The target was a bacterial DUF2283 domain-containing protein, of which the sequence here may be a single domain. The binder was an antibody Fv.

Target sequence: MNDKVRILLSSDSDYEKLVAEIYYEDKFIGLLNQDDGLDCMKIEFPDQNVQENLVLRKVDLAIFEKALKEAKRKISTVSVA

Starting design: VH: EVQLVQSGAEVKKPGSSVKVSCKASGGSLSKYDISWVRQAPGQGLEWMGVIIRSLGTTDYAQKFQGRVTITADESTSTAYMELSSLRSEDTAVYYCARLAQSYIYDDGSYWGQGTLVTVSS VL: NFMLTQPHSVSESPGKTVTISCTRSSGDDDLFFVQWYQQRPGSAPTTVIYRLNERQSGVPDRFSGSIDSSSNSASLTISGLKTEDEADYYCQSTDNITEYTVFGGGTKLTVL

Co-folded model of the target and the binder:
């Protein structure tokens, strides 16, 4: 089992701008949406209609804080370069 | 559902260039990163590069760096691939494709019908 | 960059099950994100499986995929083989950071 936080920068067609998809233990835990600008990013949690084996709806708070920090860093770096 | 429609077959001489178009219909090109993939006769699929819509940048396979240029015109929903300094080894079917990008919410990959480019003296 | 390795050919009888492997040369720190394409002679590739095990619209449920990121491996499984399944099959993956894309060499499936 992979126990690392992983960030996928994705050109998801439902979003105007690049999103940062956040994974822990190979399961989706949320994404950062920057369509309203880097000053107004939104965290989106897994949709209720996604298969439950693909998502993790409860995450250790410390892990989630680290994951958000890394996701914000990566999306900000790519978006301004 | 988007459809990718490519320009017609071309016959080119060695040393020339070819520019293949890929028009998105049923949707907007601005939502997709468009890759170009070629297939020489009897050979497998070979990725050439991608234009990344959200960044306005391109990434090319090392083999084609310096000879390939991938562009997009959002006003016409059309992507282009130009390959210069053509050789007989460049004879292939050239595909544009939107290759799946997301692990969780993607709706799949979509392929153009292919464009045969023949390079012969 | 990485490579994807597939067997050159596989064969099996109608009604049986075949598995086509796809092995990534490196990248066990990255999520292994694999797609599968079917190509018949003279035709463009069509999508069979994208991401973990999602079938493209219109693909029969006898096609399935599996991925194990920690072992750098993926598989396409086709059960209840039909002669119409005879085709070339390609796996494809992308670098999660750069969108650099790699295709496997392709596997010719023969249904005997």
């Amino acid at each position: 089992m992979n126990d690392k936080v992983r960030i996928l920068l994705s050109s998801d067609s439902d979003y105007e701008k690049l999103v940062a998809e956040i994974y822990y233990e190979d399961k989706f835990i949320g994404l950062l949406n920057q369509d309203d600008g880097l000053d107004c990013m939104k965290i989106e949690f897994p949709d209720q209609n996604v298969q439950e084996n693909l998502v993790l709806r409860k995450v250790d708070l410390a892990i989630f804080e680290k994951a958000l920090k890394e996701a914000k860093r990566k999306i900000s770096t790519v978006s301004v370069a | 559902e988007v459809q990718l429609v490519q320009s017609g077959a071309e016959v080119k001489k060695p040393g020339s260039s070819v520019k293949v178009s890929c028009k998105a219909s049923g949707g907007s090109l601005s939502k997709y990163d468009i890759s170009w993939v070629r297939q020489a006769p009897g050979q497998g699929l070979e990725w050439m590069g991608v234009i990344i819509r959200s960044l306005g940048t391109t990434d090319y396979a090392q083999k084609f760096q310096g000879r390939v240029t991938i562009t997009a015109d959002e006003s016409t929903s059309t992507a282009y691939m130009e390959l210069s300094s053509l050789r007989s080894e460049d004879t292939a079917v050239y595909y544009c494709a939107r290759l799946a990008q997301s692990y969780i919410y993607d709706d799949g990959s979509y392929w153009g019908q292919g464009t045969l480019v023949t390079v012969s003296s | 960059n990485f490579m994807l390795t597939q067997p050159h050919s596989v064969s099996e009888s109608p009604g049986k099950t075949v598995t086509i492997s796809c092995t990534r040369s490196s990248g066990d720190d990255d999520l292994f994100f694999v797609q599968w394409y079917q190509q018949r002679p003279g035709s463009a590739p069509t999508t069979v499986i994208y991401r973990l095990n999602e079938r493209q619209s219109g693909v029969p449920d006898r096609f399935s995929g599996s991925i194990d990121s920690s072992s750098n491996s993926a598989s396409l499984t086709i059960s209840g083989l039909k002669t119409e399944d005879e085709a070339d099959y390609y796996c494809q993956s992308t670098d999660n950071i750069t969108e650099y894309t790699v295709f496997g060499g392709g596997t010719k499936l023969t249904v005997l």

The site spanned a β-sheet face and its neighbouring loops. Target L8, Y23 and F28 offered nonpolar surface that continued to V50 and L54, while K4 and R6 formed a basic edge and a largely polar loop ran from S11 to L18. Binder residues are marked VH or VL, and numbering is sequential along each chain rather than following an antibody scheme. Every structure here was predicted, and every binding outcome was inferred from those predictions without any measurement. Each variant was compared with the baseline, meaning the best design up to that point.

The first variant, VL D30->Y, left predicted binding about the same. The aspartate in CDR-L1 had only grazed target R6, and the tyrosine did likewise. Trading a negative charge for an aromatic ring probably mattered little because neither engaged the arginine closely. The starting design remained the baseline.

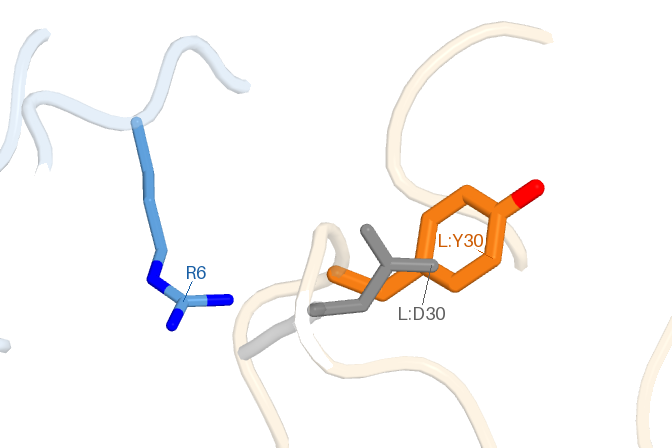
VL D30->Y beside target R6, with the old side chain in gray, the new one in orange and the target residue in blue. Only one of the repeated predictions is pictured each time, with dashes for its possible hydrogen bonds; some don't hold up in repeat predictions, and the text doesn't count them.

VL I97->Y, in CDR-L3, brought neither a predicted gain nor a loss. The isoleucine had made no steady contact, whereas the tyrosine reached target K74 on a helix, lying against it and forming a hydrogen bond. A bond to a flexible lysine may be worth little more than the bonds to water it replaces. The change was not kept.

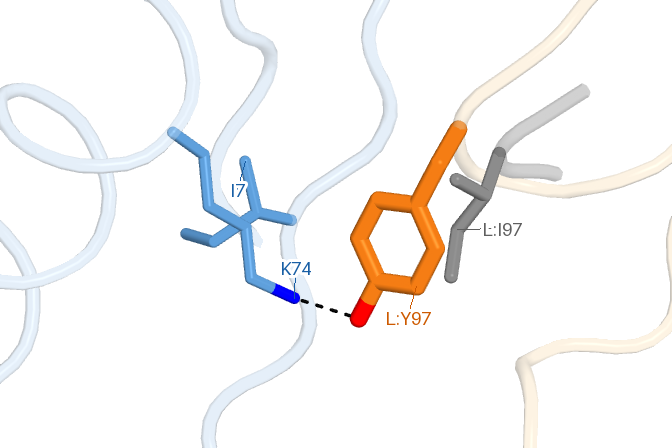
VL I97->Y with target I7 and K74.

With a smaller residue at the same position, VL I97->V was expected to bind about as well as the baseline. The valine merely brushed target L9 and V78. Since neither a larger nor a smaller side chain made a difference, the position appeared tolerant, and isoleucine stayed.

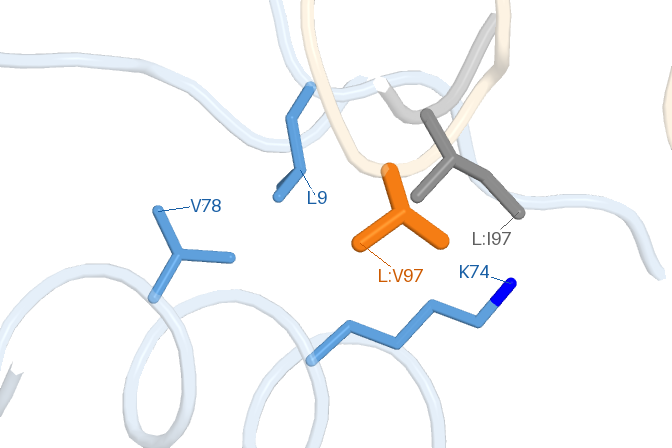
VL I97->V with target L9, K74 and V78.

VL E99->H, also in CDR-L3, was predicted to boost binding. The glutamate had formed a hydrogen bond with target S11, which the histidine exchanged for light contact with target L9, S11 and L18. Those contacts alone hardly explained a gain, but a mostly neutral ring may have been easier to place beside two leucines than a carboxylate. This variant became the baseline.

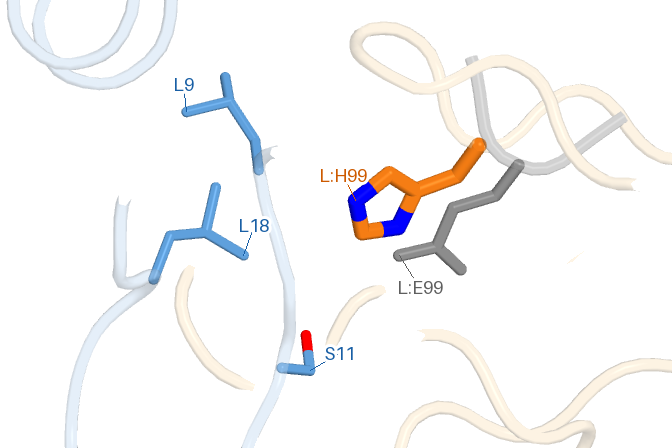
VL E99->H with target L9, S11 and L18.

In CDR-H1, VH Y32->M made no appreciable difference to predicted binding. The tyrosine had just reached target S13, and the methionine had no consistent partner. Elsewhere VH L55 came to rest against target V78. The ring seemed to contribute little from this peripheral position, and the baseline was unchanged.

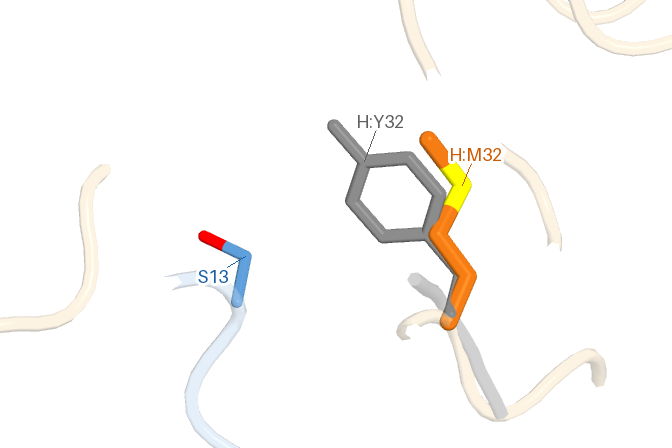
VH Y32->M beside target S13.

The combination VH Y103->D/VL D30->I/VL E54->R produced a large predicted loss and was dropped. In the baseline, VH Y103 in CDR-H3 lay against target Y23 and bonded through its backbone to target E21, while VL D30 and VL E54 only skimmed target R6 and Q51, respectively. The variant could not be placed reliably on the target, so its contacts were unknown. Putting a charge against an aromatic surface was a plausible cause, but none of the three changes was tested alone.

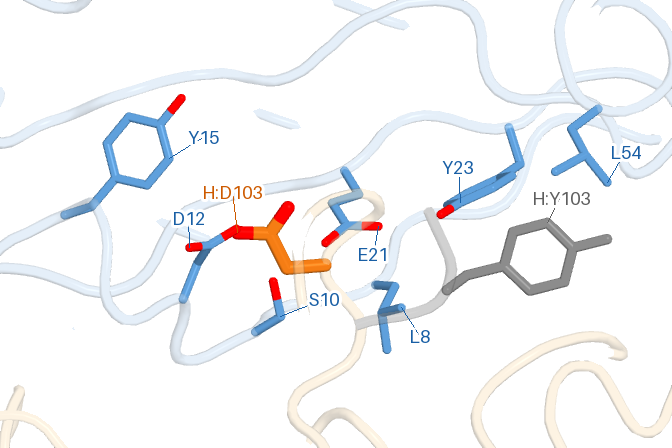
VH Y103->D, with the variant laid onto the earlier design's pose, among target L8, S10, D12, Y15, E21, Y23 and L54.

VL D29->I, in CDR-L1, was expected to be a weaker binder. The aspartate had made a backbone hydrogen bond to target R6, and in the starting design also a salt bridge with target K4. The isoleucine held no lasting contact, and the pose shifted. VL D30 took over the bond to R6, and VH S102 and VH Y103 settled against target S10 and D12. Meanwhile, the hydrogen bonds from VH D33 to target S11 and from VH S102 to target E21 disappeared, as did the contact of VH S54 with target K17. An acidic residue probably suited the basic edge better than a hydrophobic one, and the aspartate was retained.

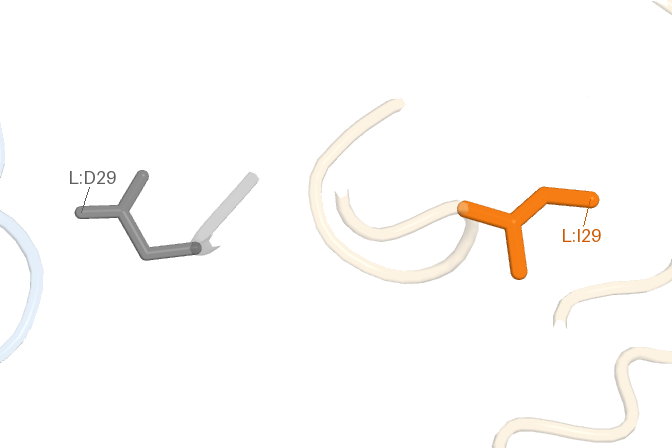
VL D29->I, with the old binder laid onto the new pose and no target residue near enough to be drawn.

Predicted binding held level with VL F33->I, further along CDR-L1. The phenylalanine had rested on target L8, which the smaller isoleucine scarcely reached. The pose moved again, adding a backbone hydrogen bond from VH K31 to target S13 and bringing VL L52 and VL E54 against target Y23 and L54. The same VH D33, S54 and S102 contacts were lost as in the previous variant, which suggested that their loss alone had not caused that result. The change was not carried forward.

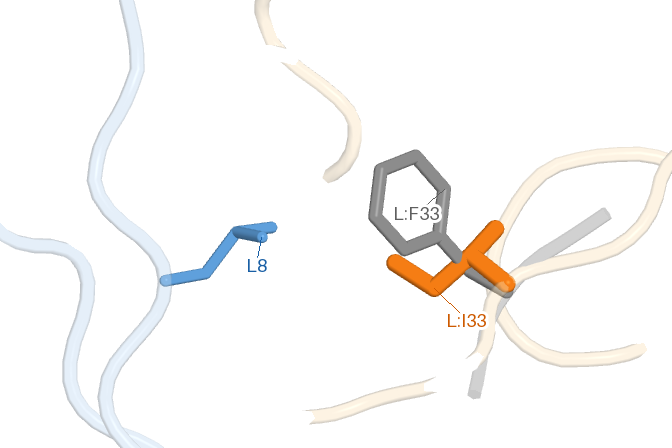
VL F33->I beside target L8.

VL N96->D was predicted to be neutral. Both residues sat against target L8 and joined CDR-L3 to target L9 through a hydrogen bond between the two backbones. Aspartate has nearly the shape of asparagine, and that bond needed no side-chain amide, which likely explained the tolerance. The baseline kept its asparagine.

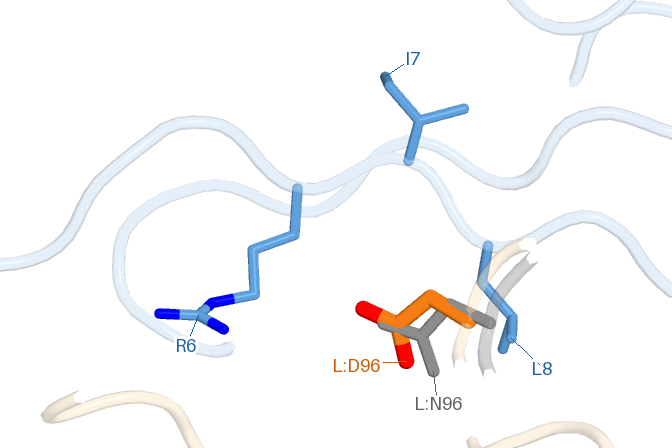
VL N96->D with target R6, I7 and L8.

VH Y103->L gave a predicted gain and entered the baseline. The leucine preserved the packing against target Y23, although the backbone hydrogen bond to target E21 was no longer seen. No new contact accounted for the improvement. A compact hydrophobic side chain may simply have fitted this part of the sheet better, a reading consistent with the poor showing of the variant that had included aspartate here.

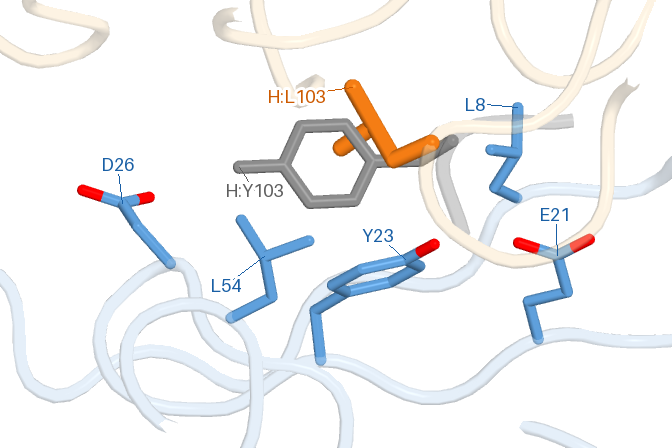
VH Y103->L with target L8, E21, Y23, D26 and L54.

Back in CDR-L3, VL H99->F was expected to make a stronger binder. In the current baseline the histidine formed a hydrogen bond with the backbone of target L9. The phenylalanine gave this up and packed against target L9, S10 and L18, while VH S54 gained a hydrogen bond to target S11 and contact with L18. The progression from glutamate through histidine to phenylalanine suggested that this leucine-lined spot favored a nonpolar ring over a polar partner. The phenylalanine was carried forward.

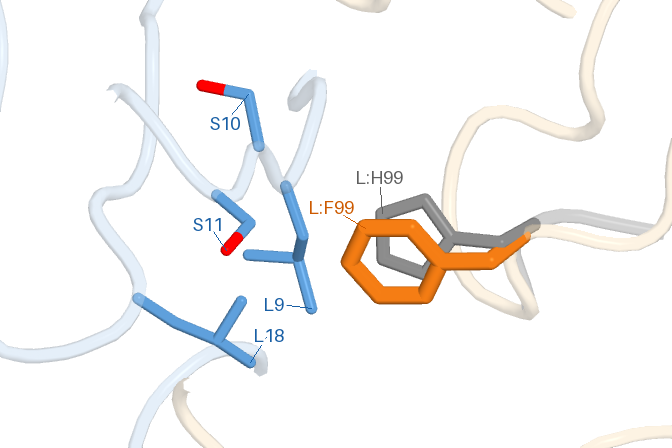
VL H99->F with target L9, S10, S11 and L18.

VL F33->M/L52->W/F99->L was predicted to diminish binding sharply. All three positions lost packing: the methionine only grazed target L8, the tryptophan in CDR-L2 did not keep the leucine's contact with target L54, and VL L99 retained just a slight touch on target L9. VL D29 also lost its bonds to target K4 and R6, and VH Y105 left target L31. New contacts from VL D30 and VL F32 to target R6 apparently did not compensate. Removing the ring at VL position 99 may have contributed, but its effect could not be separated from the others. The baseline stood.

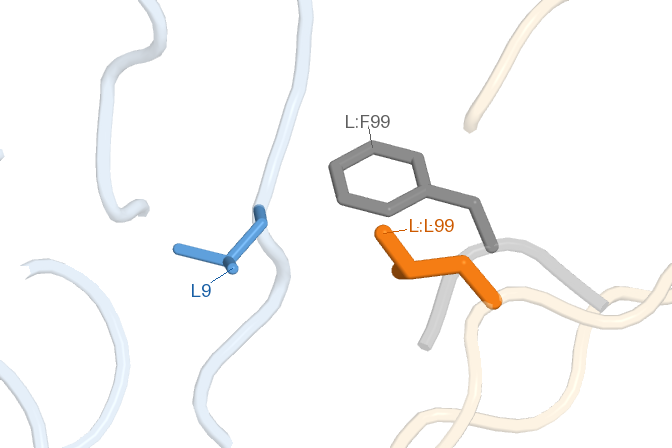
VL F99->L beside target L9, with the old binder laid onto the new pose.

In CDR-H3, VH I104->H led to a predicted loss. The isoleucine had nestled among target F28, V50 and L54, whereas the histidine reached only F28. The neighbouring VH Y105 lost its packing with target F28 and L31, and VH Q101 lost a hydrogen bond to the backbone of target S11. A branched aliphatic side chain seemed to fill this hydrophobic patch better than a flat, polar ring, so the isoleucine stayed.

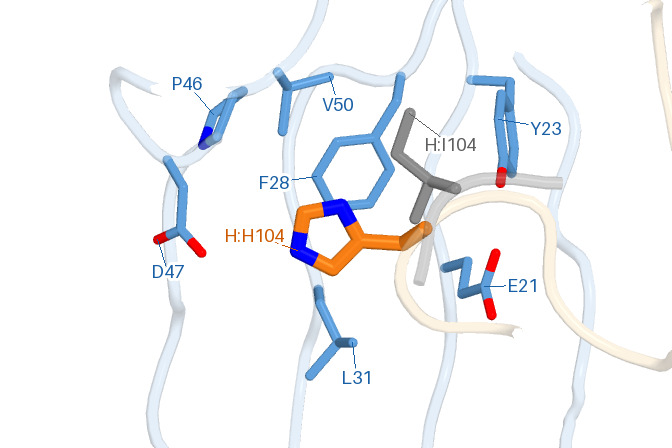
VH I104->H with target E21, Y23, F28, L31, P46, D47 and V50.

VH K31->N/D33->W/Y105->N was expected to be a far weaker binder and was set aside. In CDR-H1, VH K31 had leaned on target S13 and VH D33 had bonded to target S11. In CDR-H3, VH Y105 had lain against target F28, L31, D47 and V50, with a hydrogen bond to the D47 backbone. No trustworthy pose emerged for the variant. Removing so well connected a tyrosine and crowding the polar loop with a tryptophan were both credible causes, and this variant could not distinguish them.

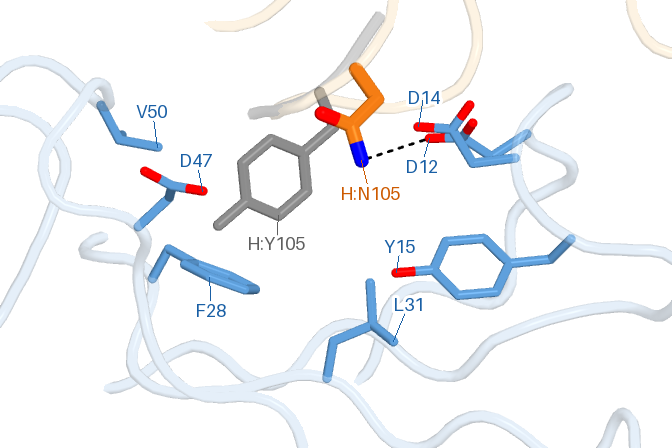
VH Y105->N with target D12, D14, Y15, F28, L31, D47 and V50.

VH R53->N, in CDR-H2, was predicted to diminish binding. The arginine had donated hydrogen bonds to the backbone of target Y15 and E16, while the asparagine found no stable partner. VH K31 picked up bonds to target S13 and E16, and VH L103 one to target E21, but VH S54, VH Q101 and VL F33 lost their contacts with target L18, S11 and L8, respectively. Arginine's reach and positive charge probably suited this acidic loop, and it was retained.

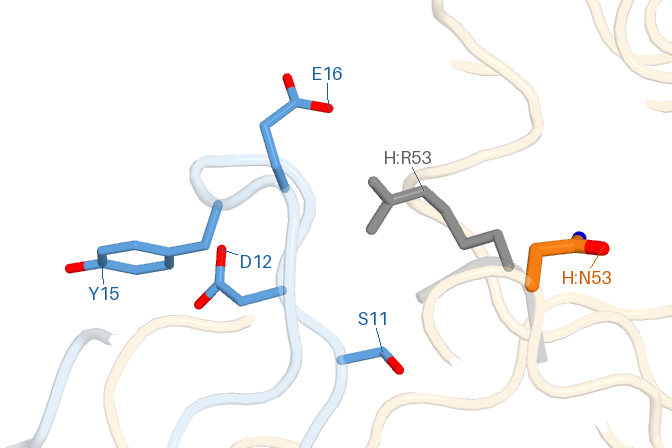
VH R53->N with target S11, D12, Y15 and E16.

VH D33->T/VL F33->T/VL L52->N yielded a large predicted gain and became the baseline. VH T33 kept the hydrogen bond to target S11 and added side-chain and backbone bonds to target D12. Nearby, VH R53 formed a salt bridge with D12, and both it and VH S54 gained hydrogen bonds to S11. The light chain gave up packing, as VL T33 only brushed target L8 and VL N52 no longer held target L54. Removing a negative charge near target D12 may have let the heavy chain close around the loop. The contacts thus pointed toward VH D33->T, but no variant isolated it, so the gain belonged to the three changes together.

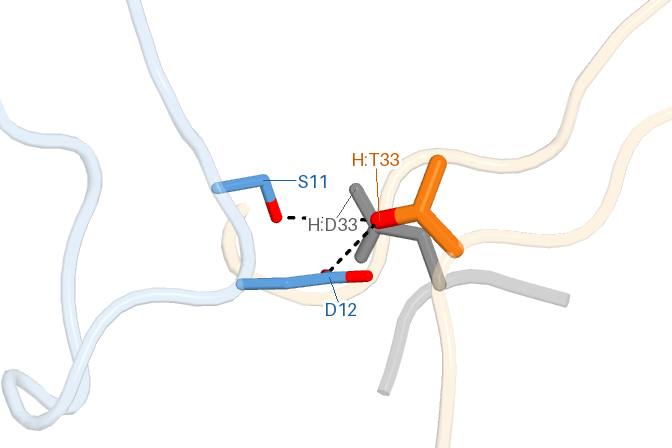
VH D33->T with target S11 and D12.

This last variant was the best overall. It differed from the start by VH D33->T/Y103->L and VL F33->T/L52->N/E99->F, had a confidently modelled interface, and was expected to be a far stronger binder than the starting design.

Final design: VH: EVQLVQSGAEVKKPGSSVKVSCKASGGSLSKYTISWVRQAPGQGLEWMGVIIRSLGTTDYAQKFQGRVTITADESTSTAYMELSSLRSEDTAVYYCARLAQSLIYDDGSYWGQGTLVTVSS VL: NFMLTQPHSVSESPGKTVTISCTRSSGDDDLFTVQWYQQRPGSAPTTVIYRNNERQSGVPDRFSGSIDSSSNSASLTISGLKTEDEADYYCQSTDNITFYTVFGGGTKLTVL

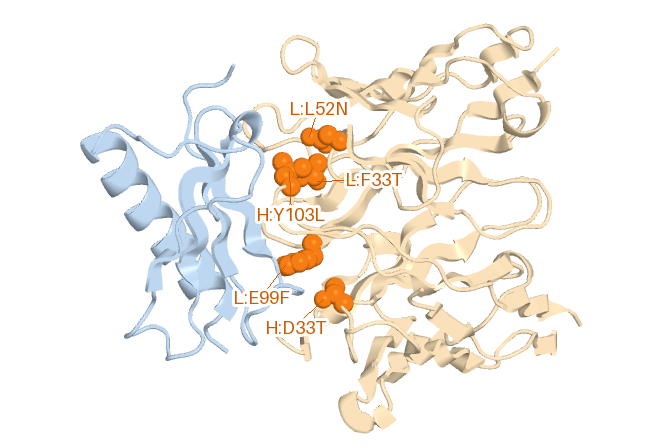
The whole final complex, with the target in pale blue, the binder in pale orange and the side chains that differ from the start as orange spheres.

Taken together, the predictions favored hydrophobic side chains over the target's sheet and the nonpolar residues beside it. These were a leucine at VH 103 against target Y23, a branched aliphatic residue at VH 104 among target F28, V50 and L54, and a nonpolar ring at VL 99 against target L9 and L18. VH Y105 was well connected to target F28, D47 and V50, though it was only ever changed in combination. VL L31, never varied, covered target R6, L8, Y23 and D26.

Around target S11 and D12, the favored design offered hydrogen bonds and positive charge: a small neutral residue at VH 33 and a long basic one at VH 53, supported by VH S54, R98 and Q101. At target K4 and R6, the predictions preferred an acid at VL 29. VH 32 and VL 30, 33, 96 and 97 tolerated the single changes tried, with no predicted benefit. The predictions argued against a polar ring at VH 104, a short neutral side chain at VH 53, a hydrophobic one at VL 29 and an acid at VL 99. More tentatively, since the evidence came from combined changes, they also disfavored an acid at VH 103, a small polar residue at VH 105, and an acidic or bulky residue at VH 33.